Designing a nanobody against an Actinomycetota CMP/dCMP-type deaminase domain-containing protein

This site mixes opposite charges with greasy side chains. Arginines, aspartates and leucines lie together across a helix, a strand and nearby loops, so a binder must cover the leucines while giving the charges suitable partners.

Target deaminase: MRDVQRTTDWDEYFLNIARETARRSNCTRRQHGAVIVKNRRIRSTGYNGAPSGHPHCDEGACPRASSEAASGWGHDNCIAIHAEANAILYSAPEEREGASIYITGVPCFGCAKFIANSGIGEVVATGATYDDWDRVRRFLLDCDVRVRLL

Starting nanobody: QVQLQESGGGLVQAGGSLRLSCAASERTFRLYDLGWFRQGPGKEREFAAAIDYKGRRTYYADSVKGRFTISRDNDKNTVYLQMNSLKPDDTAVYYCAALNNLSEDYNRMLRSVDYWGQGTQVTVSS

The predicted pose of the binder on its target:
């Protein structure tokens, strides 16, 4: 008998790795992870957090975490780099060309623009959608980026 | 929005063949995995066949394996279902679907449908 349960679905496998990556996030409001995959190999990972060299959000440095703004408001005050943006930033262009990006949440429009121009061919996302998601999804499709929601 | 229109249904005798087509209104259709589902009288809608967006990987319900063939032509924004050796139990409304995900779990695949067609009736007489 196996000591651990085998994960047989590749999408579930990579999404679980993205969820584990999210556990590194220092954001106090939301924790997200992303993995870039090509030919069933991980090419990059990312989690949301303050830029390298900046004090962490869980150390009182996040203006949005310190404000009492309602959820979804004050996005411009957030210093955190999104998980998918970090995964793209720390990947080589040739390694992400035509790749899939697995994300523990649906991307915002800003990240969708980066994804569209990064050479990534597919977004595989999970999590709740938001009111403007149909527009963002359509934008990605118009840029020849597949979008799958698990 | 993707609009899906099925055609090719009708009445056929058992043992006969039909070819269903589903045409899409937008070129983004080529970025979807595609499927055919069916709903027989008094039954829930069930998976019949699916094909990935590149046309390389196909999936079939056990009840149709070897008799049905799914294919796609991305230049024409069309998916096809060739149905051979038809049986009265194949009588159903057949729906084309744009899929968010392919899965070997048929219930998960059904929940992943992003867009449905209007359906086309297939009736197989004894």
């Amino acid at each position: 008998m196996r000591d651990v349960q085998r994960t047989t679905d590749w999408d579930e496998y990579f999404l679980n790795i993205a969820r584990e990556t999210a556990r590194r996030s220092n954001c106090t409001r939301r924790q997200h992870g992303a993995v870039i995959v090509k030919n069933r190999r991980i090419r990059s990972t990312g989690y949301n957090g303050a830029p390298s060299g900046h004090p962490h959000c869980d150390e009182g440095a996040c203006p949005r975490a310190s404000s009492e703004a309602a959820s979804g408001w004050g996005h411009d005050n957030c210093i955190a780099i999104h998980a998918e943006a970090n995964a793209i930033l720390y990947s080589a262009p040739e390694e992400r060309e035509g790749a899939s990006i697995y994300i523990t949440g649906v991307p915002c429009f800003g990240c969708a623009k980066f994804i569209a121009n990064s050479g990534i061919g597919e977004v595989v996302a999970t999590g709740a959608t938001y009111d403007d998601w149909d527009r963002v999804r359509r934008f990605l499709l118009d840029c020849d980026v597949r979008v799958r929601l698990l | 929005q993707v609009q899906l229109q099925e055609s090719g249904g009708g009445l056929v005798q058992a043992g006969g063949s039909l070819r269903l087509s589903c045409a899409a209104s937008e070129r983004t259709f080529r970025l979807y995995d595609l499927g055919w589902f069916r709903q027989g009288p008094g039954k829930e809608r069930e998976f019949a066949a699916a094909i990935d967006y590149k046309g390389r990987r196909t999936y079939y319900a056990d009840s149709v394996k070897g008799r049905f063939t799914i294919s796609r032509d991305n230049d024409k924004n069309t998916v096809y279902l060739q149905m051979n050796s038809l049986k009265p139990d194949d009588t159903a409304v057949y729906y084309c679907a744009a899929l968010n995900n392919l899965s070997e779990d048929y219930n998960r695949m059904l929940r992943s449908v992003d867009y449905w067609g209007q359906g086309t009736q297939v009736t197989v007489s004894s």

All structures and binding outcomes here are predictions from modeled interfaces, not measurements. Numbering runs sequentially along each chain rather than following an antibody scheme. Substitutions are always in the binder, and each variant is built on and compared with the best design so far, initially the starting nanobody.

Variant 1. With L31V and Y32F, the binder is predicted to end up binding far worse. In CDR1, L31 packs against target L141, D144 and R146 and makes a backbone hydrogen bond to R146, while Y32 only grazes the site. Shorter valine may lose that packing, but the variant has no reliable pose to check.

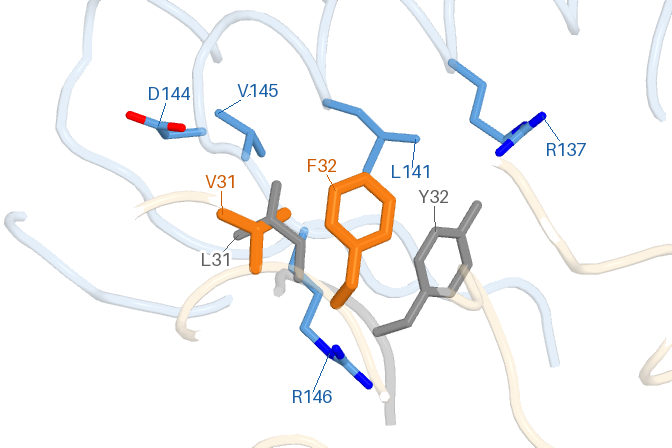
L31V and Y32F near target R137, L141 and R146, with old side chains gray, new ones orange and target residues blue. Dashes in these pictures mark polar contacts in a single prediction; some don't hold up in repeat predictions, and the text doesn't count them.

Variant 2. L31F and D114E render the binder much less sticky in the model, with no dependable pose. Phenylalanine may be too bulky for the space L31 fills. Glutamate keeps the charge that CDR3's D114 uses to pair with target R137, but adds length.

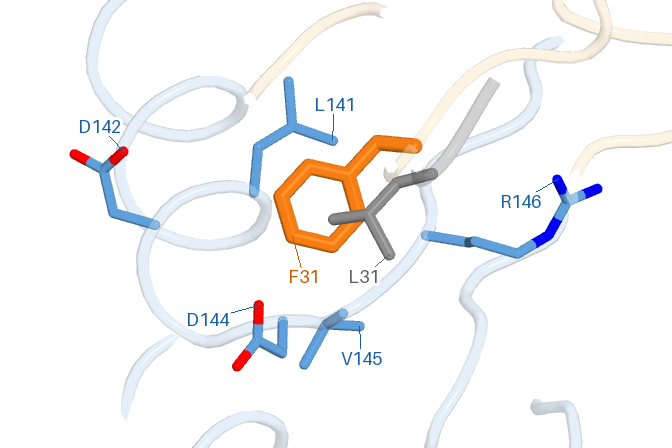
L31F, overlaid on the earlier design's pose, near target L141, D144 and R146.

Variant 3. For R27A and T28D, the prediction is a large loss of affinity. In CDR1, R27 forms a salt bridge with target D144 and T28 rests against target L141. Alanine cannot make that bridge, and aspartate brings negative charge toward a leucine with acidic neighbors. Either could explain the unresolved pose.

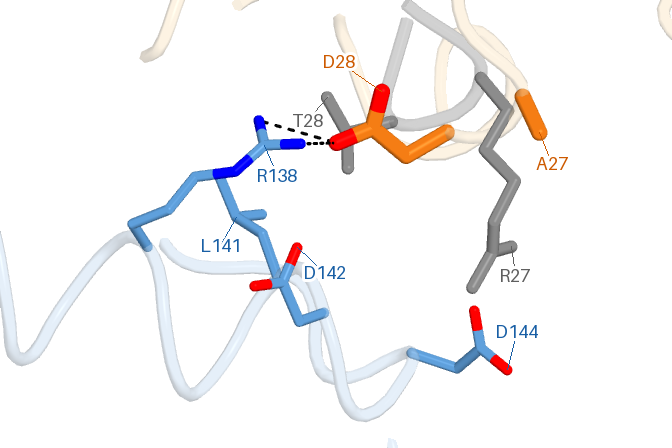
R27A and T28D near target L141, D142 and D144.

Variant 4. If R27T, L31V and D114E are made, binding is likely to be far poorer. Threonine gives up the charge facing target D144, valine shortens the side chain against L141, and glutamate lengthens the partner of R137. Their effects cannot be separated, and the starting design stays the best.

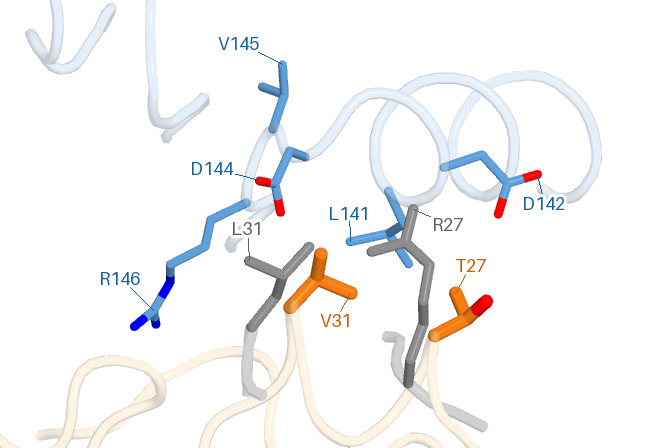
R27T and L31V near target L141, D144 and R146.

Variant 5. With Y53W, N101E and D114E, the binder is predicted to bind better, and all three carry forward. In CDR2, W53 packs on target R146 as tyrosine did, perhaps helped by its broader ring. E114 keeps the R137 salt bridge, so glutamate is tolerable there. In CDR3, E101 still packs on target L150, but loses asparagine's hydrogen bond to R148 and sits near the like charges of D9 and D11. Meanwhile, binder N100 gains a backbone hydrogen bond to R148, which may compensate.

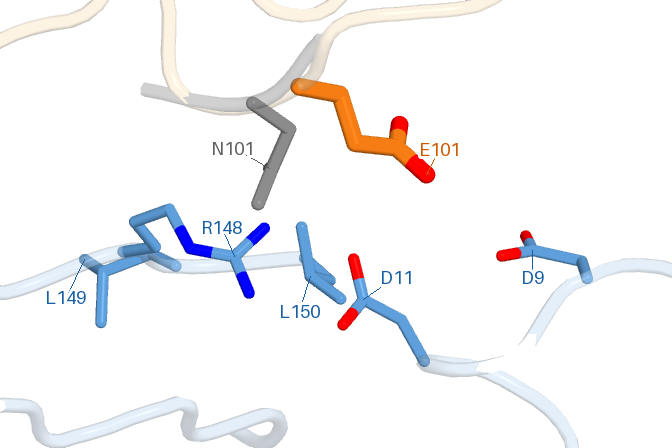
N101E among target D9, D11, R148 and L150.

Variant 6. T28N and E114P leave the binder far less sticky by prediction, and its placement is uncertain. Asparagine lacks the methyl group that threonine can offer target L141. Proline removes the charge paired with target R137 and may also distort CDR3.

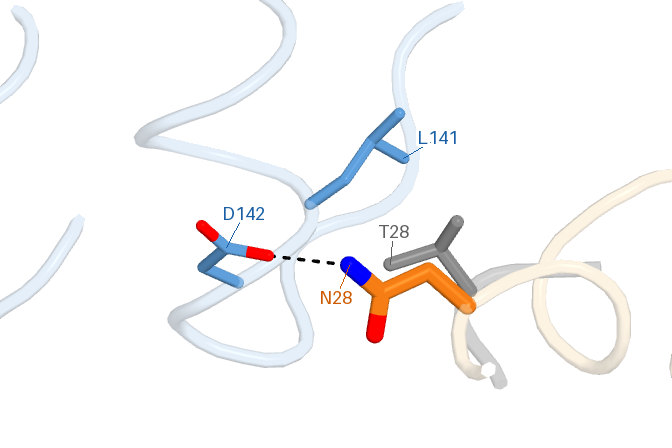
T28N beside target L141 and D142.

Variant 7. For D33Q and Y115R, the computed outcome is a steep drop in affinity. Neutral glutamine cannot replace the salt bridge from CDR1's D33 to target R146. Y115 only brushes target R137, and an arginine there could repel it. Without a credible pose, both explanations remain inferences.

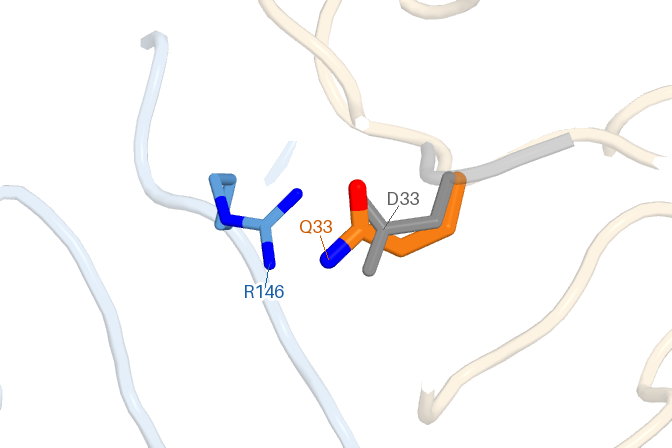
D33Q, overlaid on the earlier design's pose, beside target R146.

Variant 8. If L31Q and E101Y are made, binding is expected to be much poorer. Glutamine puts a polar amide where leucine packs on target L141. Tyrosine removes the negative charge near target D9 and D11 but adds a large ring beside L150. No convincing complex emerges to show which matters.

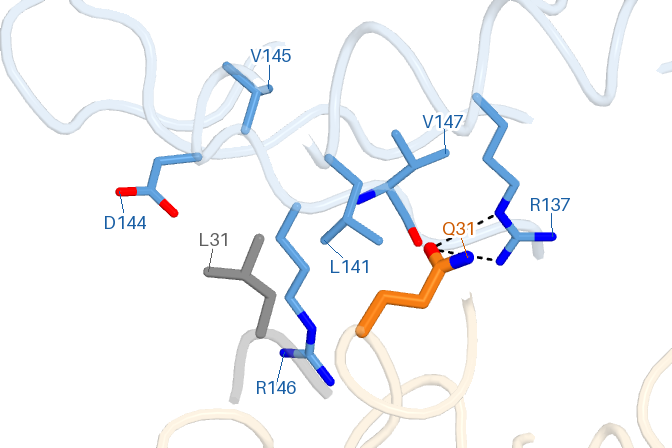
L31Q near target L141, D144 and R146.

Variant 9. With E114D and Y115I, the binder ends up with better predicted binding, and this becomes the best design so far. The restored D114 pairs with target R137 just as glutamate did, while I115 gives up tyrosine's marginal contact and makes no steady one of its own. The contacts do not explain the gain.

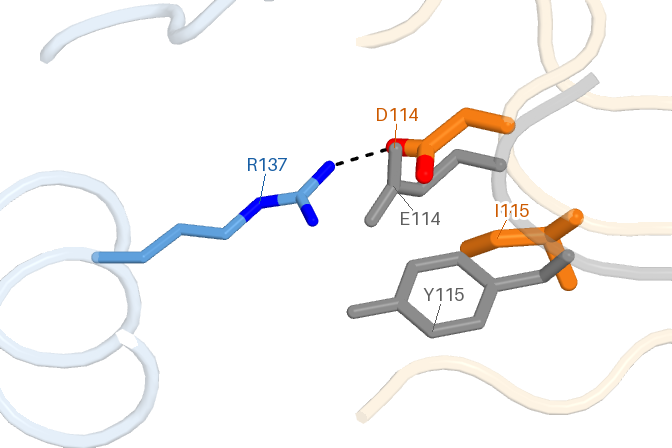
E114D and Y115I near target R137.

Variant 10. L31H and D114S make the modeled binder much less sticky, with no trustworthy pose. Histidine brings a polar ring to leucine's place against target L141, and serine has no charge to offer R137. The pair probably weakens a hydrophobic contact and a salt bridge at once.

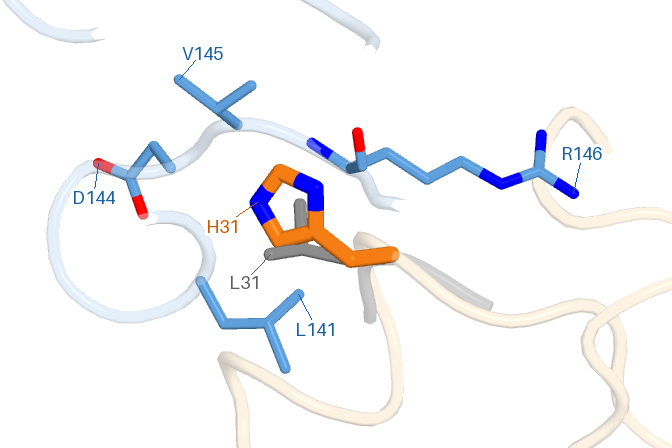
L31H near target L141, D144 and R146.

Variant 11. For L31V, Y32L and W53A, the prediction is a heavy loss of affinity. All three shrink side chains around target R146, and alanine removes the ring that lies against it. Lost packing is a plausible cause, though the pose is too uncertain to confirm it.

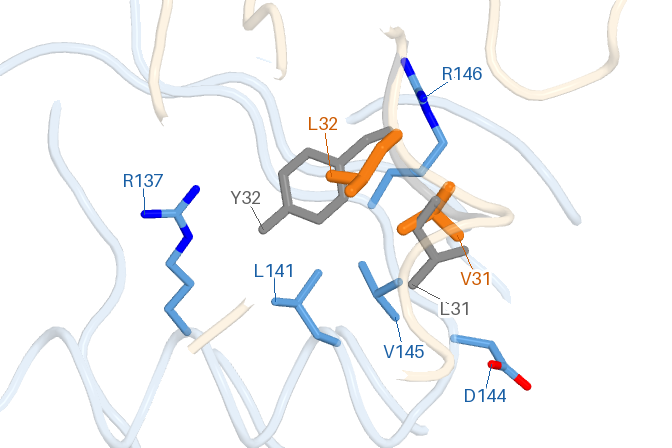
L31V and Y32L, overlaid on the earlier design's pose, near target R137, L141 and R146.

Variant 12. If T28V, Y32W and E101F are made, binding is likely to be far weaker. Valine keeps threonine's shape against target L141 but drops its hydroxyl, tryptophan enlarges position 32, and phenylalanine puts a ring beside target L150. Crowding is possible, but no settled pose shows it.

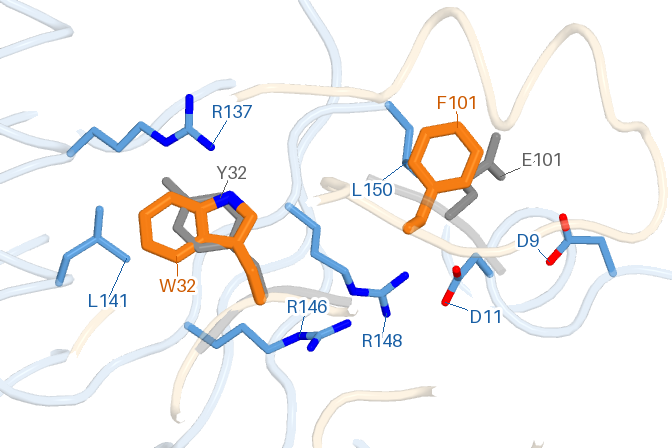
Y32W and E101F with target D9, L141, R146 and L150.

Variant 13. With L31V, D33T and N100W, the binder is predicted to bind far worse and cannot be placed reliably. N100 packs on target R148 and L149 and hydrogen bonds to the L149 backbone, a fit tryptophan is unlikely to copy. Threonine also forfeits the R146 salt bridge, and valine again shortens position 31.

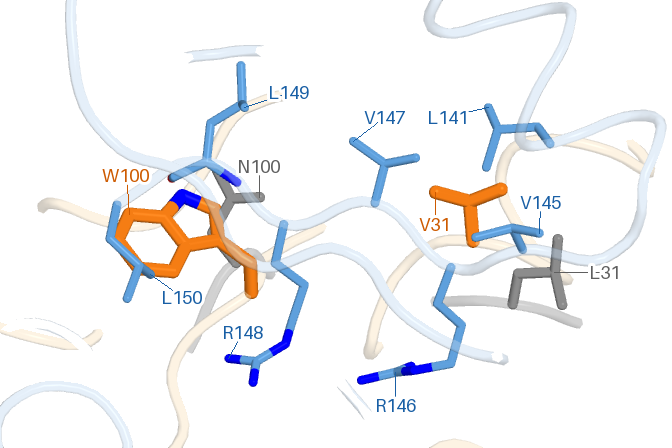
L31V and N100W, overlaid on the earlier design's pose, near target L141, R146, R148 and L149.

Variant 14. E101V and R108K render the binder stickier in the model, and both are kept. V101 only lightly touches target R148 and L150, but it removes the negative charge near D9 and D11 without the bulk of the rings tried earlier. In CDR3, R108 bridges to target D9 and E12, whereas K108 retains just the D9 bridge. Relief of repulsion is a reasonable explanation, although neither substitution is tested alone.

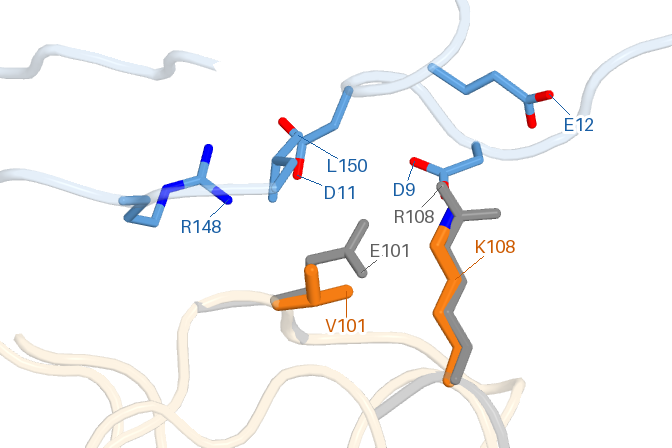
E101V and R108K near target D9, D11, E12, R148 and L150.

Variant 15. For W53Q and N100Y, the computed result is a large affinity loss, with no clear pose. Glutamine removes the aromatic face against target R146. Tyrosine replaces the small amide that hydrogen bonds to the target's L149 backbone and may not fit along that strand.

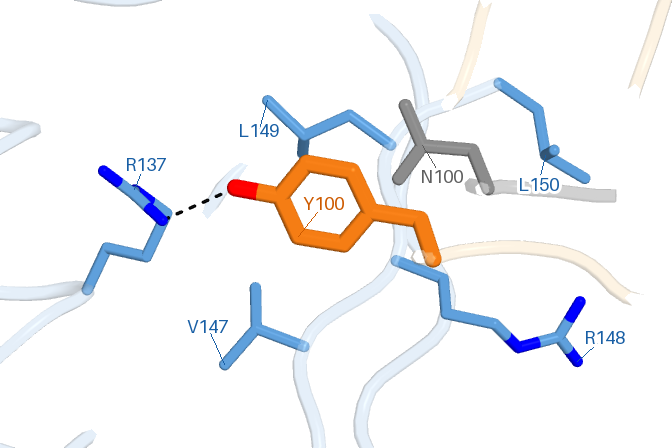
N100Y near target R148 and L149.

Variant 16. If K108S and I115Y are made, binding is expected to be poorer. S108 makes no steady target contact, so the D9 salt bridge is gone, and Y115 regains only a glancing touch on target R137. The lost bridge is a likely cause, but this also undoes one of variant 9's substitutions.

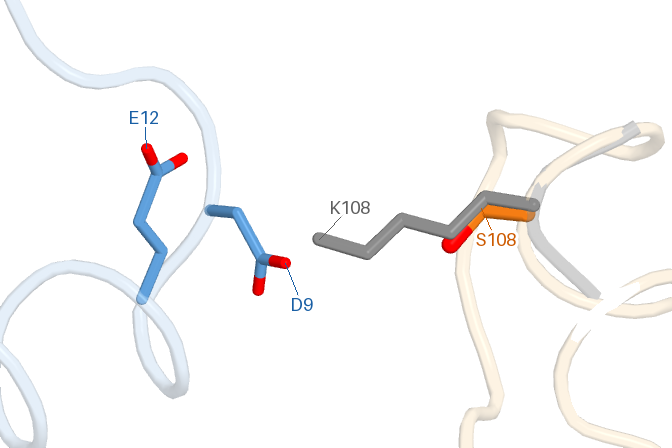
K108S near target D9 and E12.

The best design overall is variant 14, which carries Y53W, N101V, R108K and Y115I. It is predicted to bind far better than the start, with a confidently modeled interface.

Final nanobody: QVQLQESGGGLVQAGGSLRLSCAASERTFRLYDLGWFRQGPGKEREFAAAIDWKGRRTYYADSVKGRFTISRDNDKNTVYLQMNSLKPDDTAVYYCAALNVLSEDYNKMLRSVDIWGQGTQVTVSS

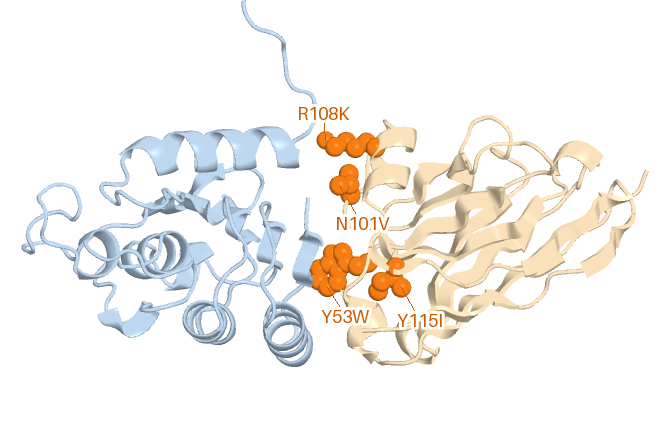
The final complex, with the target pale blue, the binder pale orange and side chains that differ from the start as orange spheres.

So what does this target want? The predictions favor a CDR1 that covers target L141 with T28, L31 and Y32. Every variant replacing L31 fares far worse, though always alongside other substitutions. Target R146 is best served by the acid at binder position 33 and an aromatic ring at 53, while the small amide of N100 suits the strand at R148 and L149.

The predictions also favor matched charges around that core: an acid at 114 for target R137 and a base at 108 for target D9. In the final model, binder E26 pairs with target R138 and binder R30 with target D144, while the original R27 bridge is no longer seen. A small neutral side chain looks preferable at 101, and 115 needs no steady target contact. The changes to avoid, on this computed evidence, are large rings at 100 or 101, reshaping L31, and neutralizing positions 33, 108 or 114.